Antibody Fv variants against a FeoA-like protein

The target is the ferrous iron transporter FeoA-like domain-containing protein from unclassified Gammaproteobacteria.

Target sequence, possibly a single domain: MTLAELKKDQKARIKKINLENPNMIRLMILGLVEDAEIGFISASLGGDPIEFDLYGSAISLRKSEAQEFQVEII

Starting Fv, numbered sequentially along each chain: VH: EVQLVESGGVVVQPGGSLRLSCAASGFIFRISGMSWVRQAPGKGLEWVSLILGGGDTSYYADSVKGRFTISRDNSKNSLYLQMSSLRAEDTALYYCASRSYTLRPGYYKVEQVWGKGTTVTVSS VL: DIQMTQSPSSLSASVGDRVTITCQASQVVDSFLNWYQQKPGKAPKLLIYDADTLETGVPSRFSGSGSGTDFTFTISSLQPEDIATYYCQQIKSTTRTFGPGTKVDIK

Modelled complex:
Amino acid sequence: MTLAELKKDQKARIKKINLENPNMIRLMILGLVEDAEIGFISASLGGDPIEFDLYGSAISLRKSEAQEFQVEII
Amino acid sequence: EVQLVESGGVVVQPGGSLRLSCAASGFIFRISGMSWVRQAPGKGLEWVSLILGGGDTSYYADSVKGRFTISRDNSKNSLYLQMSSLRAEDTALYYCASRSYTLRPGYYKVEQVWGKGTTVTVSS
Amino acid sequence: DIQMTQSPSSLSASVGDRVTITCQASQVVDSFLNWYQQKPGKAPKLLIYDADTLETGVPSRFSGSGSGTDFTFTISSLQPEDIATYYCQQIKSTTRTFGPGTKVDIK
Repeated sequence: MTLAELKKDQKARIKKINLENPNMIRLMILGLVEDAEIGFISASLGGDPIEFDLYGSAISLRKSEAQEFQVEII
Repeated sequence: EVQLVESGGVVVQPGGSLRLSCAASGFIFRISGMSWVRQAPGKGLEWVSLILGGGDTSYYADSVKGRFTISRDNSKNSLYLQMSSLRAEDTALYYCASRSYTLRPGYYKVEQVWGKGTTVTVSS
Repeated sequence: DIQMTQSPSSLSASVGDRVTITCQASQVVDSFLNWYQQKPGKAPKLLIYDADTLETGVPSRFSGSGSGTDFTFTISSLQPEDIATYYCQQIKSTTRTFGPGTKVDIK
């Protein structure tokens, strides 16, 4: 599943990142890397953007960005 | 260059305590998950512990849970393993390891990095 | 913890032989499985991640396959420098357990 599919009360671990998208480097610098644990906070109308908890900080991703992260529910 | 250097391994008595250190350089430490892996003499690899980049989330092998504490200081690029209630079976070469990231605009490199290890001997 | 087993525990083969090592997990780990090479006196080296993907700089004679609980590591043509112990490791769960290792020698 992808990070874009994360729902309320779910937390996930990042397993794989699509590095062919150069925008992902900026997100990785923020901490969205393999093994990072990330939680769902909220989604805007239409499910875009989506707000996530990363190490106690809120980070907002476009759905298209979140789709580039393969995750596992933990 | 990407490098991990362990230190602090010594001979210690059963029931004793010891803190291991791992100094990191050449990669973005704060975002990289860090692990300890040990290898008893003549034996296989045993995963010990993992701490995530934020430093608030850590995991332990059952064999060390409650006795060992992993921690990190991202301002010093340093990883630690506080060991207590040491037993003879904790005798091993202790490696630190990471999936390390070198990231900048238009460039990335991801690699698995291991130190040379530091030896802990638990003996009376 | 997820227990990992490997088969065989050791083997001897000739240069040029195809070598196959298997790894089995006690629970489903999907494709979250790594293979490592450890030469005597050295730190382990990652060869394969995600069960089948070669790490950068790893020779193409190494390969991995499998998913779920059963995994295979193959050296298509054994070379003298491949003398080592090979370990699988699952990274599905929070406890990243290794297999017991397979020692590969040249006869």

Every structure and binding outcome we discuss is computed, and none is measured in an experiment.

1. We begin with H:p.Gly53Ser, which is predicted to weaken binding. H: and L: mark the antibody's heavy and light chains, and unprefixed residues belong to the target. H:Gly53, in CDR-H2, just grazes the target's Tyr55, and with serine there the antibody cannot be placed reliably. The loop may need glycine's small size or backbone freedom. The starting design remains the parent sequence, our best so far and the basis of the next comparison.

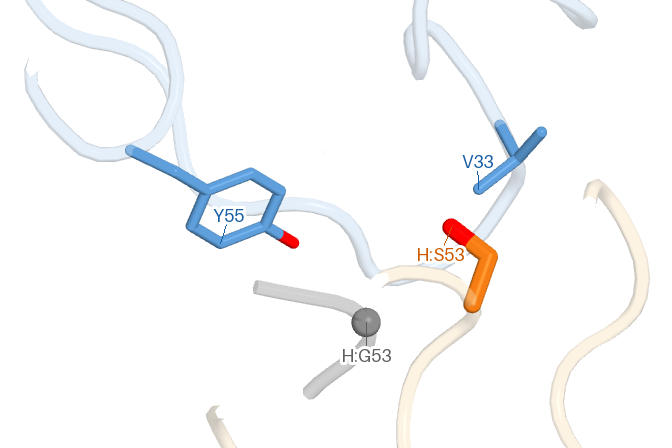
H:p.Gly53Ser near target Val33 and Tyr55, with the old side chain gray, the new one orange and target residues blue. Throughout, dashed lines are the polar contacts of just the one model drawn; some don't hold up in repeat predictions, and the text doesn't count them.

2. Next is H:p.Arg99Val, and it too is predicted to weaken binding. H:Arg99, in CDR-H3, lies against the target's Glu34 and forms a salt bridge with it. Valine has neither the reach nor the charge to do this, which may be why the variant has no dependable binding mode.

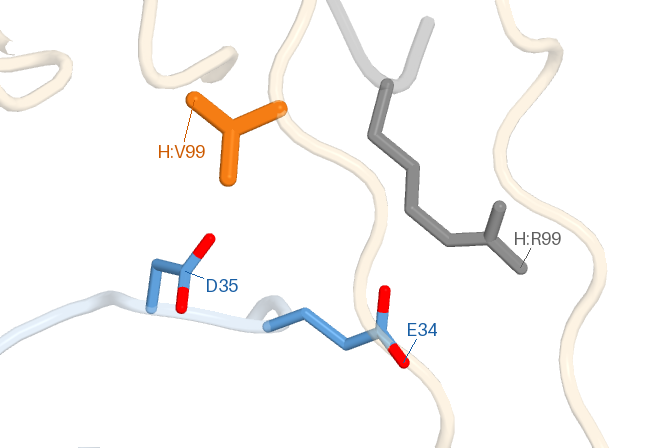
H:p.Arg99Val laid onto the parent's pose, with target Glu34 and Asp35.

3. In the light chain, L:p.Arg96Leu is predicted to leave binding about the same. This CDR-L3 arginine pairs with the target's Asp35 but also sits near the positive Arg13, whereas leucine makes no lasting contact. Losing an attraction and a repulsion together plausibly cancels out. The parent sequence keeps its arginine.

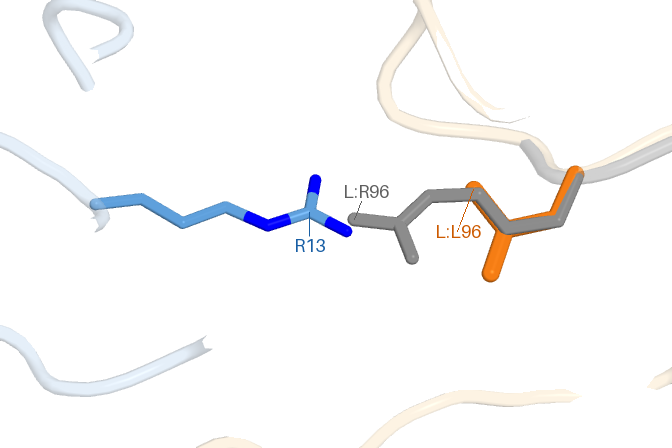
L:p.Arg96Leu with target Arg13, the parent laid onto the new pose.

4. The mutation H:p.Tyr101Thr is predicted to weaken binding. From CDR-H3, H:Tyr101 rests on the target's Met28 and Val33 and hydrogen-bonds to the Glu34 backbone. With threonine, the arrangement of the complex is uncertain. Threonine also carries a hydroxyl, but it is probably too short to cover the hydrophobic surface and reach that backbone.

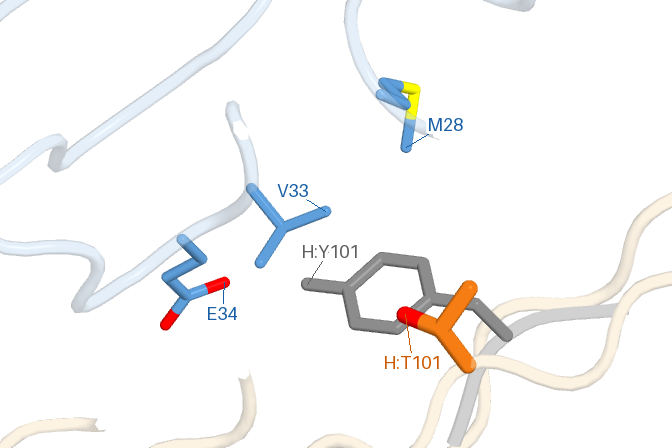
H:p.Tyr101Thr with target Met28, Val33 and Glu34.

5. Together, H:p.Leu52Lys and H:p.Tyr107Met are predicted to weaken binding. H:Leu52 in CDR-H2 sits against the target's Glu37 and Tyr55, while H:Tyr107 in CDR-H3 only brushes Ile25. We might expect lysine to pair with Glu37, yet no trustworthy pose emerges, and we cannot separate the effects of the two mutations.

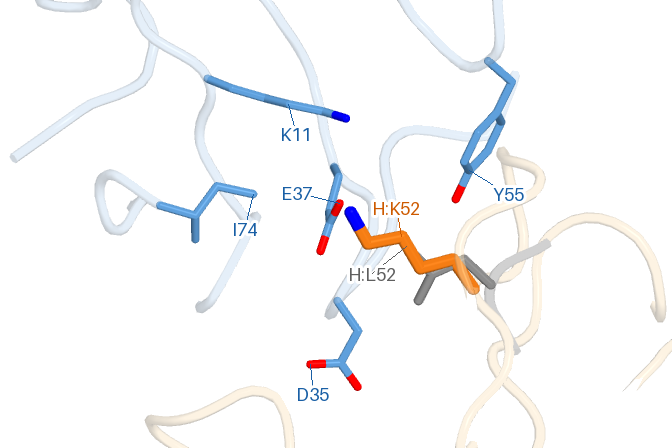
H:p.Leu52Lys laid onto the parent's pose, with target residues including Asp35, Glu37 and Tyr55.

6. The pair H:p.Gly33Asn and L:p.Thr94Val is predicted to strengthen binding greatly. In CDR-H1, where glycine has no stable contact, H:Asn33 hydrogen-bonds to the backbone of the target's Glu34. In CDR-L3, L:Val94 settles against Arg13, which threonine hardly reaches. Arg13 also gains a hydrogen bond from H:Tyr59 and is no longer close to L:Arg96. Both the new polar anchor and the friendlier setting for Arg13 may contribute, so neither mutation gets sole credit. Both enter the parent sequence.

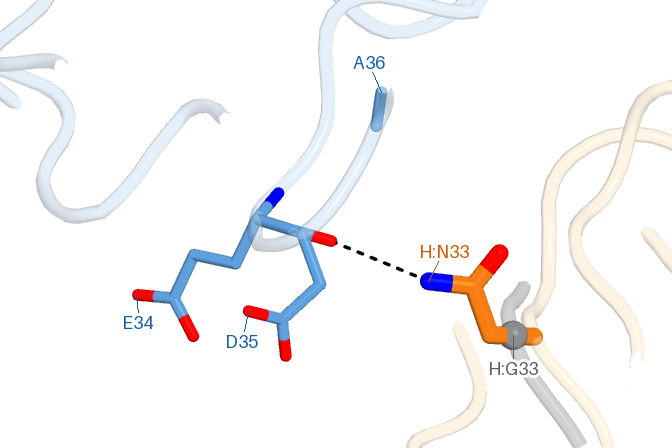
H:p.Gly33Asn with target Glu34, Asp35 and Ala36.

7. Combining H:p.Ile31Leu with L:p.Arg96Ala is predicted to weaken binding sharply. In the parent sequence, H:Ile31 of CDR-H1 lies on the target's Gly31, and L:Arg96 forms its salt bridge with Asp35. The variant cannot be positioned with confidence. Variant 3 tolerates losing the arginine, which casts suspicion on the altered branching at H:31, but both the replacement and the parent differ here, so the cause stays open.

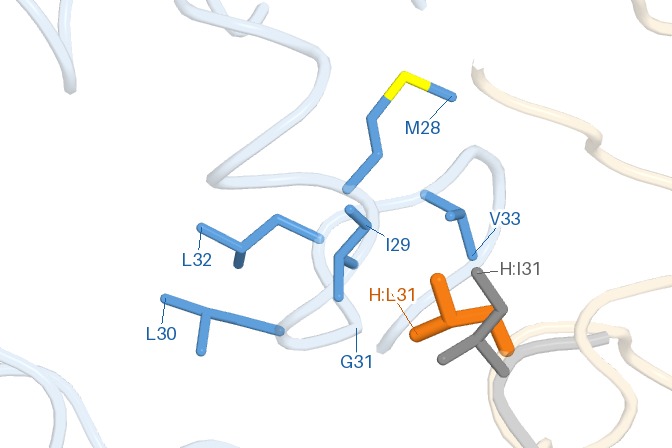
H:p.Ile31Leu laid onto the parent's pose, with target Met28 through Val33.

8. Now take H:p.Arg30Ile, which is predicted to strengthen binding by a wide margin. The CDR-H1 arginine hydrogen-bonds to the backbone of the target's Ile29, while isoleucine holds no steady contact, so the local contacts do not explain the gain. The pose shifts, however. H:Ile31 comes onto the helical Ile25 and Met28, and H:Arg99 onto Glu34, while H:Leu52 leaves Glu37, H:Tyr101 leaves Val33 and H:Leu103 leaves Met28. The benefit may lie in this reseating. This variant becomes the parent sequence.

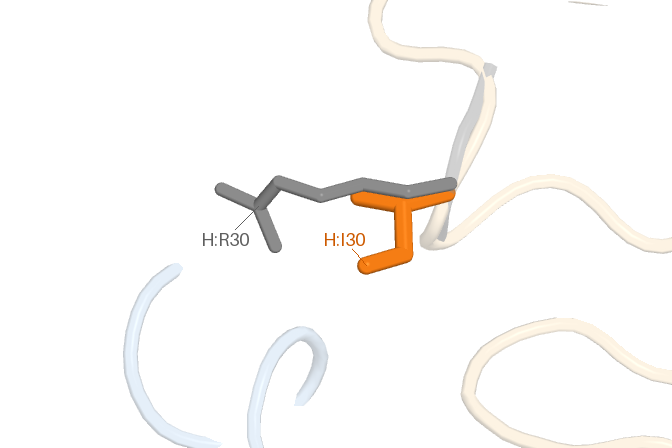
H:p.Arg30Ile, the parent laid onto the new pose, with no target residue near enough to draw.

9. A variant carrying H:p.Gly54Leu and H:p.Val110Met is predicted to weaken binding. In CDR-H2, leucine turns a glancing contact with the target's Gly31 into real packing. In CDR-H3, methionine only skims Leu19, as valine does. H:Leu52 picks up Ala36, but H:Arg99 loses its packing against Glu34. That loss, or the loss of a flexible glycine, may outweigh the gains.

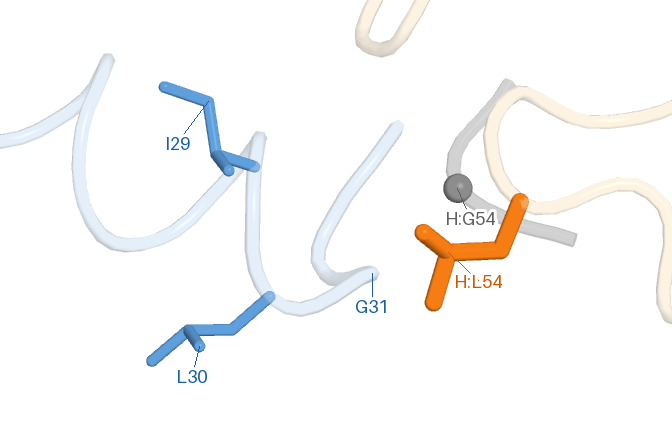
H:p.Gly54Leu with target Ile29, Leu30 and Gly31.

10. In CDR-H3, H:p.Tyr108Leu is predicted to strengthen binding. Tyrosine leans on the target's Ile25. Leucine keeps that contact, adds packing against Leu19 and forms a backbone-to-backbone hydrogen bond with it. The smaller aliphatic side chain seems to let the two loops approach more closely. Elsewhere, H:Ile30 meets Ile29, H:Leu103 meets Ile25 and H:Tyr101 gains a hydrogen bond to Glu34, although H:Ile31 no longer packs against Ile25, nor L:Lys92 against Glu72. We carry the leucine forward in the parent sequence.

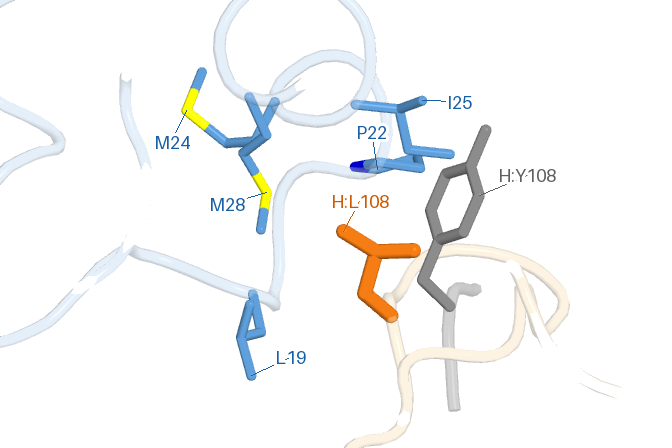
H:p.Tyr108Leu with target Leu19, Pro22, Met24, Ile25 and Met28.

11. Made together, H:p.Gly53Met and L:p.Val94Trp are predicted to weaken binding severely. Methionine covers the target's Ile29, Gly31 and Val33, where glycine only grazes the latter two. Tryptophan lies on Asp35 and Glu37, whereas valine lies on Arg13 and Asp35. Other contacts appear, including a hydrogen bond from L:Ser31 to Lys15, but H:Ile30 loses Ile29, H:Leu52 loses Asp35 and H:Thr57 loses Tyr55. Bulk at either site may be displacing well-fitted neighbors.

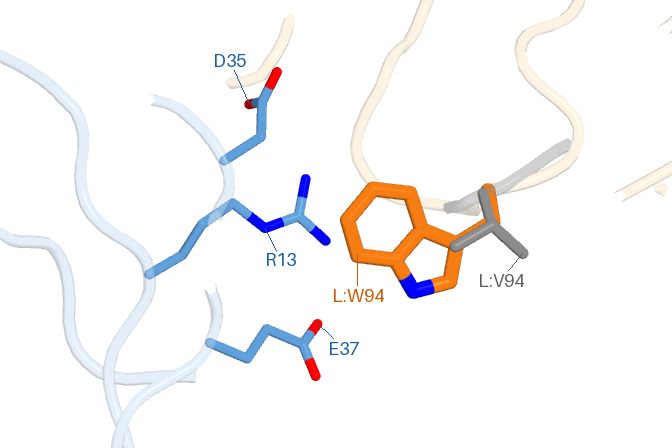
L:p.Val94Trp with target Arg13, Asp35 and Glu37, the parent laid onto the new pose.

12. Turning to CDR-L2, L:p.Asp50Leu is predicted to weaken binding greatly. The aspartate forms a salt bridge with the target's Lys16. Leucine finds no stable partner, and the pose moves. Although L:Arg96 is relieved of its closeness to the like-charged Lys15, that apparently cannot compensate, suggesting that the salt bridge helps hold the light chain in place.

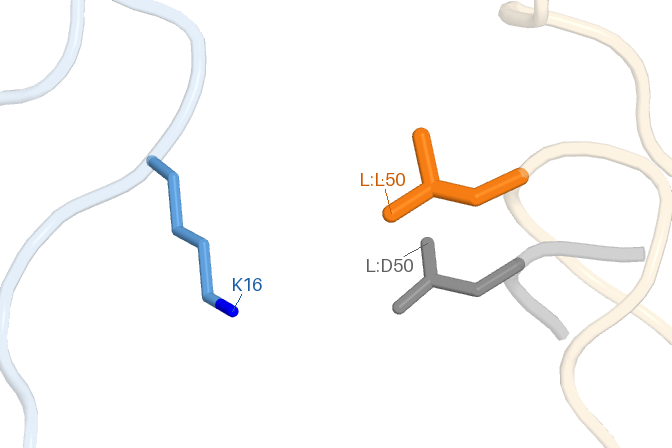
L:p.Asp50Leu with target Lys16.

13. The next variant pairs H:p.Ile31Val with H:p.Gly53Leu and is predicted to weaken binding. Valine keeps isoleucine's contacts with the target's Met28 and Ile29 and adds Ile25. Leucine presses on Ile29 and Val33, replacing glycine's faint contacts. H:Leu108 gains Met24, and H:Leu103 moves from Ile25 to Pro22. The added packing does not account for the result. A need for glycine at H:53 would fit the serine, methionine and leucine variants alike, though only serine is tested alone.

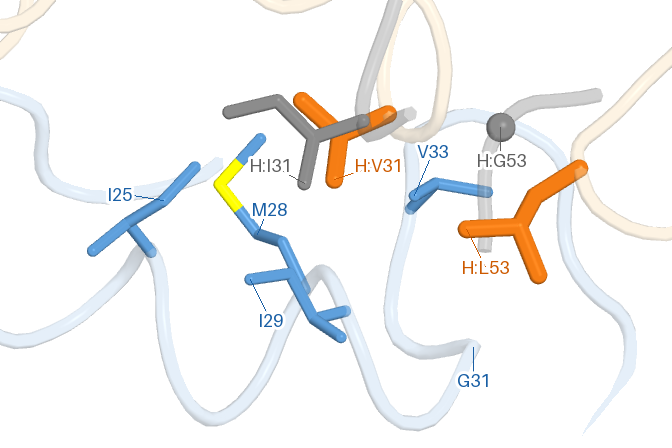
H:p.Ile31Val and H:p.Gly53Leu with target Ile25, Met28, Ile29, Gly31 and Val33.

14. With H:p.Tyr107Phe, predicted binding is essentially unchanged. Either ring in this CDR-H3 position merely skirts the target's Leu19, Glu20 and Pro22, so the hydroxyl appears to contribute little. The parent sequence retains tyrosine.

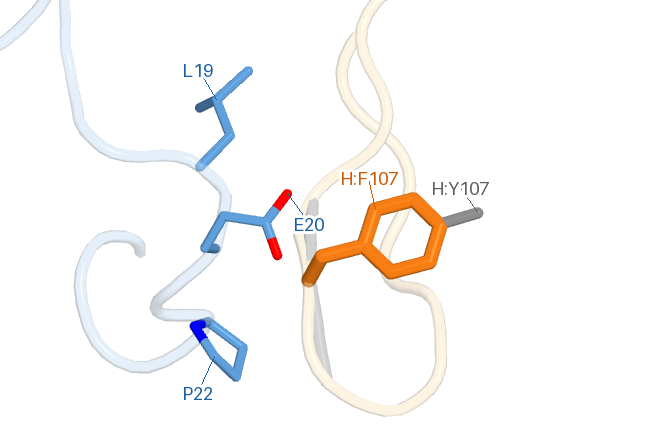
H:p.Tyr107Phe with target Leu19, Glu20 and Pro22.

15. Introducing H:p.Arg99Thr alongside L:p.Lys92Gln is predicted to weaken binding steeply. H:Arg99 has its packing and salt bridge with the target's Glu34, while L:Lys92 in CDR-L3 pairs with Glu72 and hydrogen-bonds through its backbone to Lys15. With both charges removed, no convincing pose remains. Variant 2 suggests that the arginine matters, but we cannot tell the lysine's share.

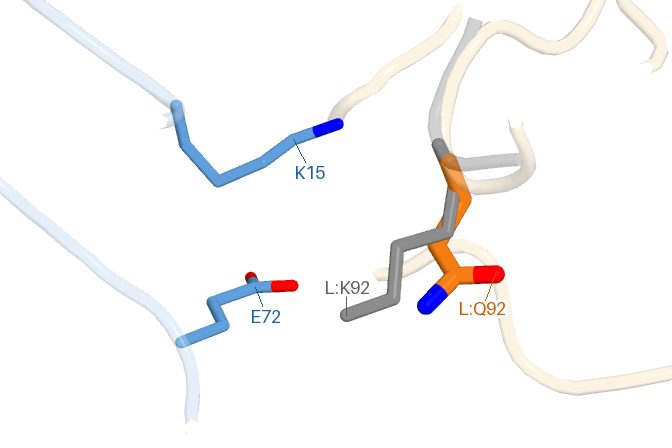
L:p.Lys92Gln laid onto the parent's pose, with target Lys15 and Glu72.

16. Back in CDR-H1, H:p.Ile30Trp is predicted to weaken binding by a large amount. Isoleucine sits on the target's Ile29, whereas tryptophan lies over Leu30 and Gly31. L:Lys92 regains packing on Glu72 and L:Arg96 moves clear of Lys15, but H:Thr57 loses Tyr55 and H:Leu103 loses Ile25. Since isoleucine fares better than both arginine and tryptophan, a compact hydrophobic residue probably lets the surrounding loops seat best.

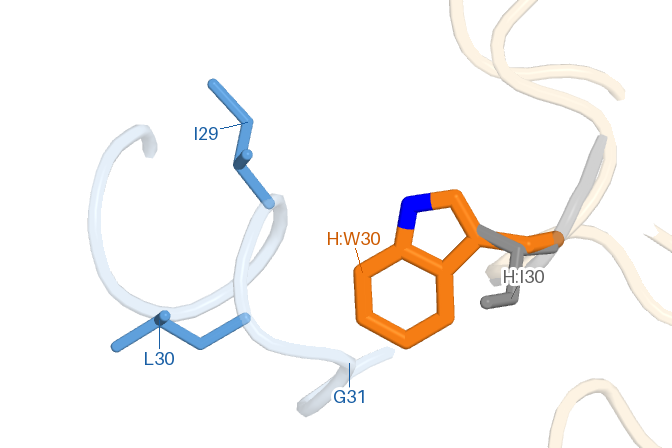
H:p.Ile30Trp with target Ile29, Leu30 and Gly31, the parent laid onto the new pose.

17. In CDR-L1, L:p.Asp30Thr is predicted to make little difference to binding. Aspartate lies near the target's similarly negative Glu72, and threonine scarcely touches it. Removing a repulsion sounds helpful, but this one may be weak or screened by solvent. The parent sequence stays as it is.

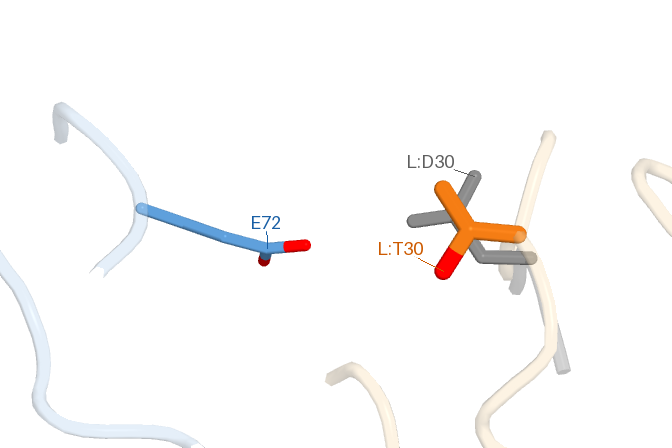
L:p.Asp30Thr with target Glu72.

18. The mutation H:p.Leu52Asn is predicted to weaken binding sharply. Leucine in CDR-H2 fits against the target's Asp35 and Ala36, and asparagine trades that fit for a hydrogen bond to Tyr55. Around it, H:Asn33 gains a hydrogen bond to Asp35, H:Ile31 reaches Val33, H:Asp56 replaces H:Thr57 against Tyr55, and L:Val94 loses Asp35. The new polar bonds may not repay the lost packing and the cost of shedding water. A nonpolar preference here would also fit the lysine in variant 5.

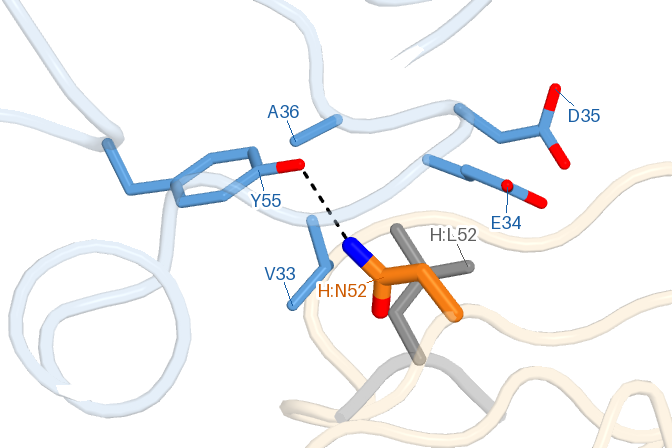
H:p.Leu52Asn with target Val33, Glu34, Asp35, Ala36 and Tyr55.

The best design overall is variant 10, which carries H:p.Arg30Ile, H:p.Gly33Asn, H:p.Tyr108Leu and L:p.Thr94Val. It is predicted to bind far more strongly than the starting Fv, and its interface is modelled with confidence.

Its sequence is: VH: EVQLVESGGVVVQPGGSLRLSCAASGFIFIISNMSWVRQAPGKGLEWVSLILGGGDTSYYADSVKGRFTISRDNSKNSLYLQMSSLRAEDTALYYCASRSYTLRPGYLKVEQVWGKGTTVTVSS VL: DIQMTQSPSSLSASVGDRVTITCQASQVVDSFLNWYQQKPGKAPKLLIYDADTLETGVPSRFSGSGSGTDFTFTISSLQPEDIATYYCQQIKSVTRTFGPGTKVDIK

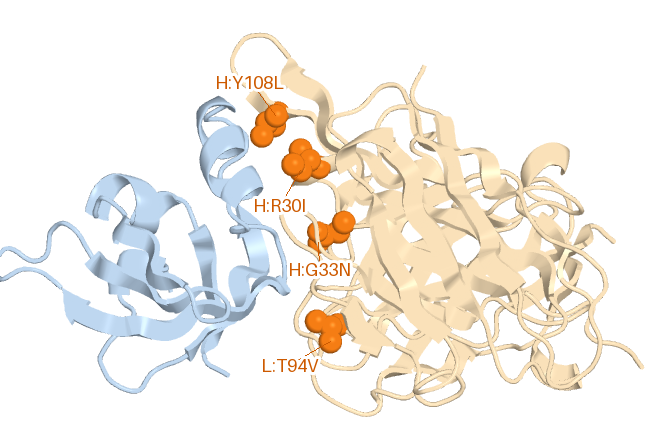
The whole final complex, with the target pale blue, the binder pale orange and the side chains that differ from the start as orange spheres.

So what does this target want from a binder? Over its hydrophobic patch of Leu19, Ile25, Met28 and Ile29, the predictions favor medium-sized aliphatic side chains, notably isoleucine at H:30 and leucine at H:108, accompanied by H:Ile31, H:Leu103 and H:Val110. Around the target's Glu34, they favor a long positive side chain at H:99 and a tyrosine at H:101 that both packs and hydrogen-bonds. H:Asn33, bonding to the Glu34 backbone, and L:Val94, resting on Arg13 and Asp35, are favored as a pair. Against Asp35 and Ala36, the preference at H:52 is nonpolar leucine.

On the light-chain side, the predictions favor a negative charge at L:50, facing the target's Lys16. The backbones of L:Ile91 and L:Lys92 hold Lys15, and L:Lys92 pairs with Glu72, though these contacts are not tested separately.

The predictions argue against removing the salt bridges at H:99 and L:50, placing a polar residue at H:52, putting a large side chain at H:30, or replacing glycine at H:53. They show little reward for removing the like charges at L:30 and L:96, and they suggest that added bulk is a poor trade when it unseats the neighboring contacts.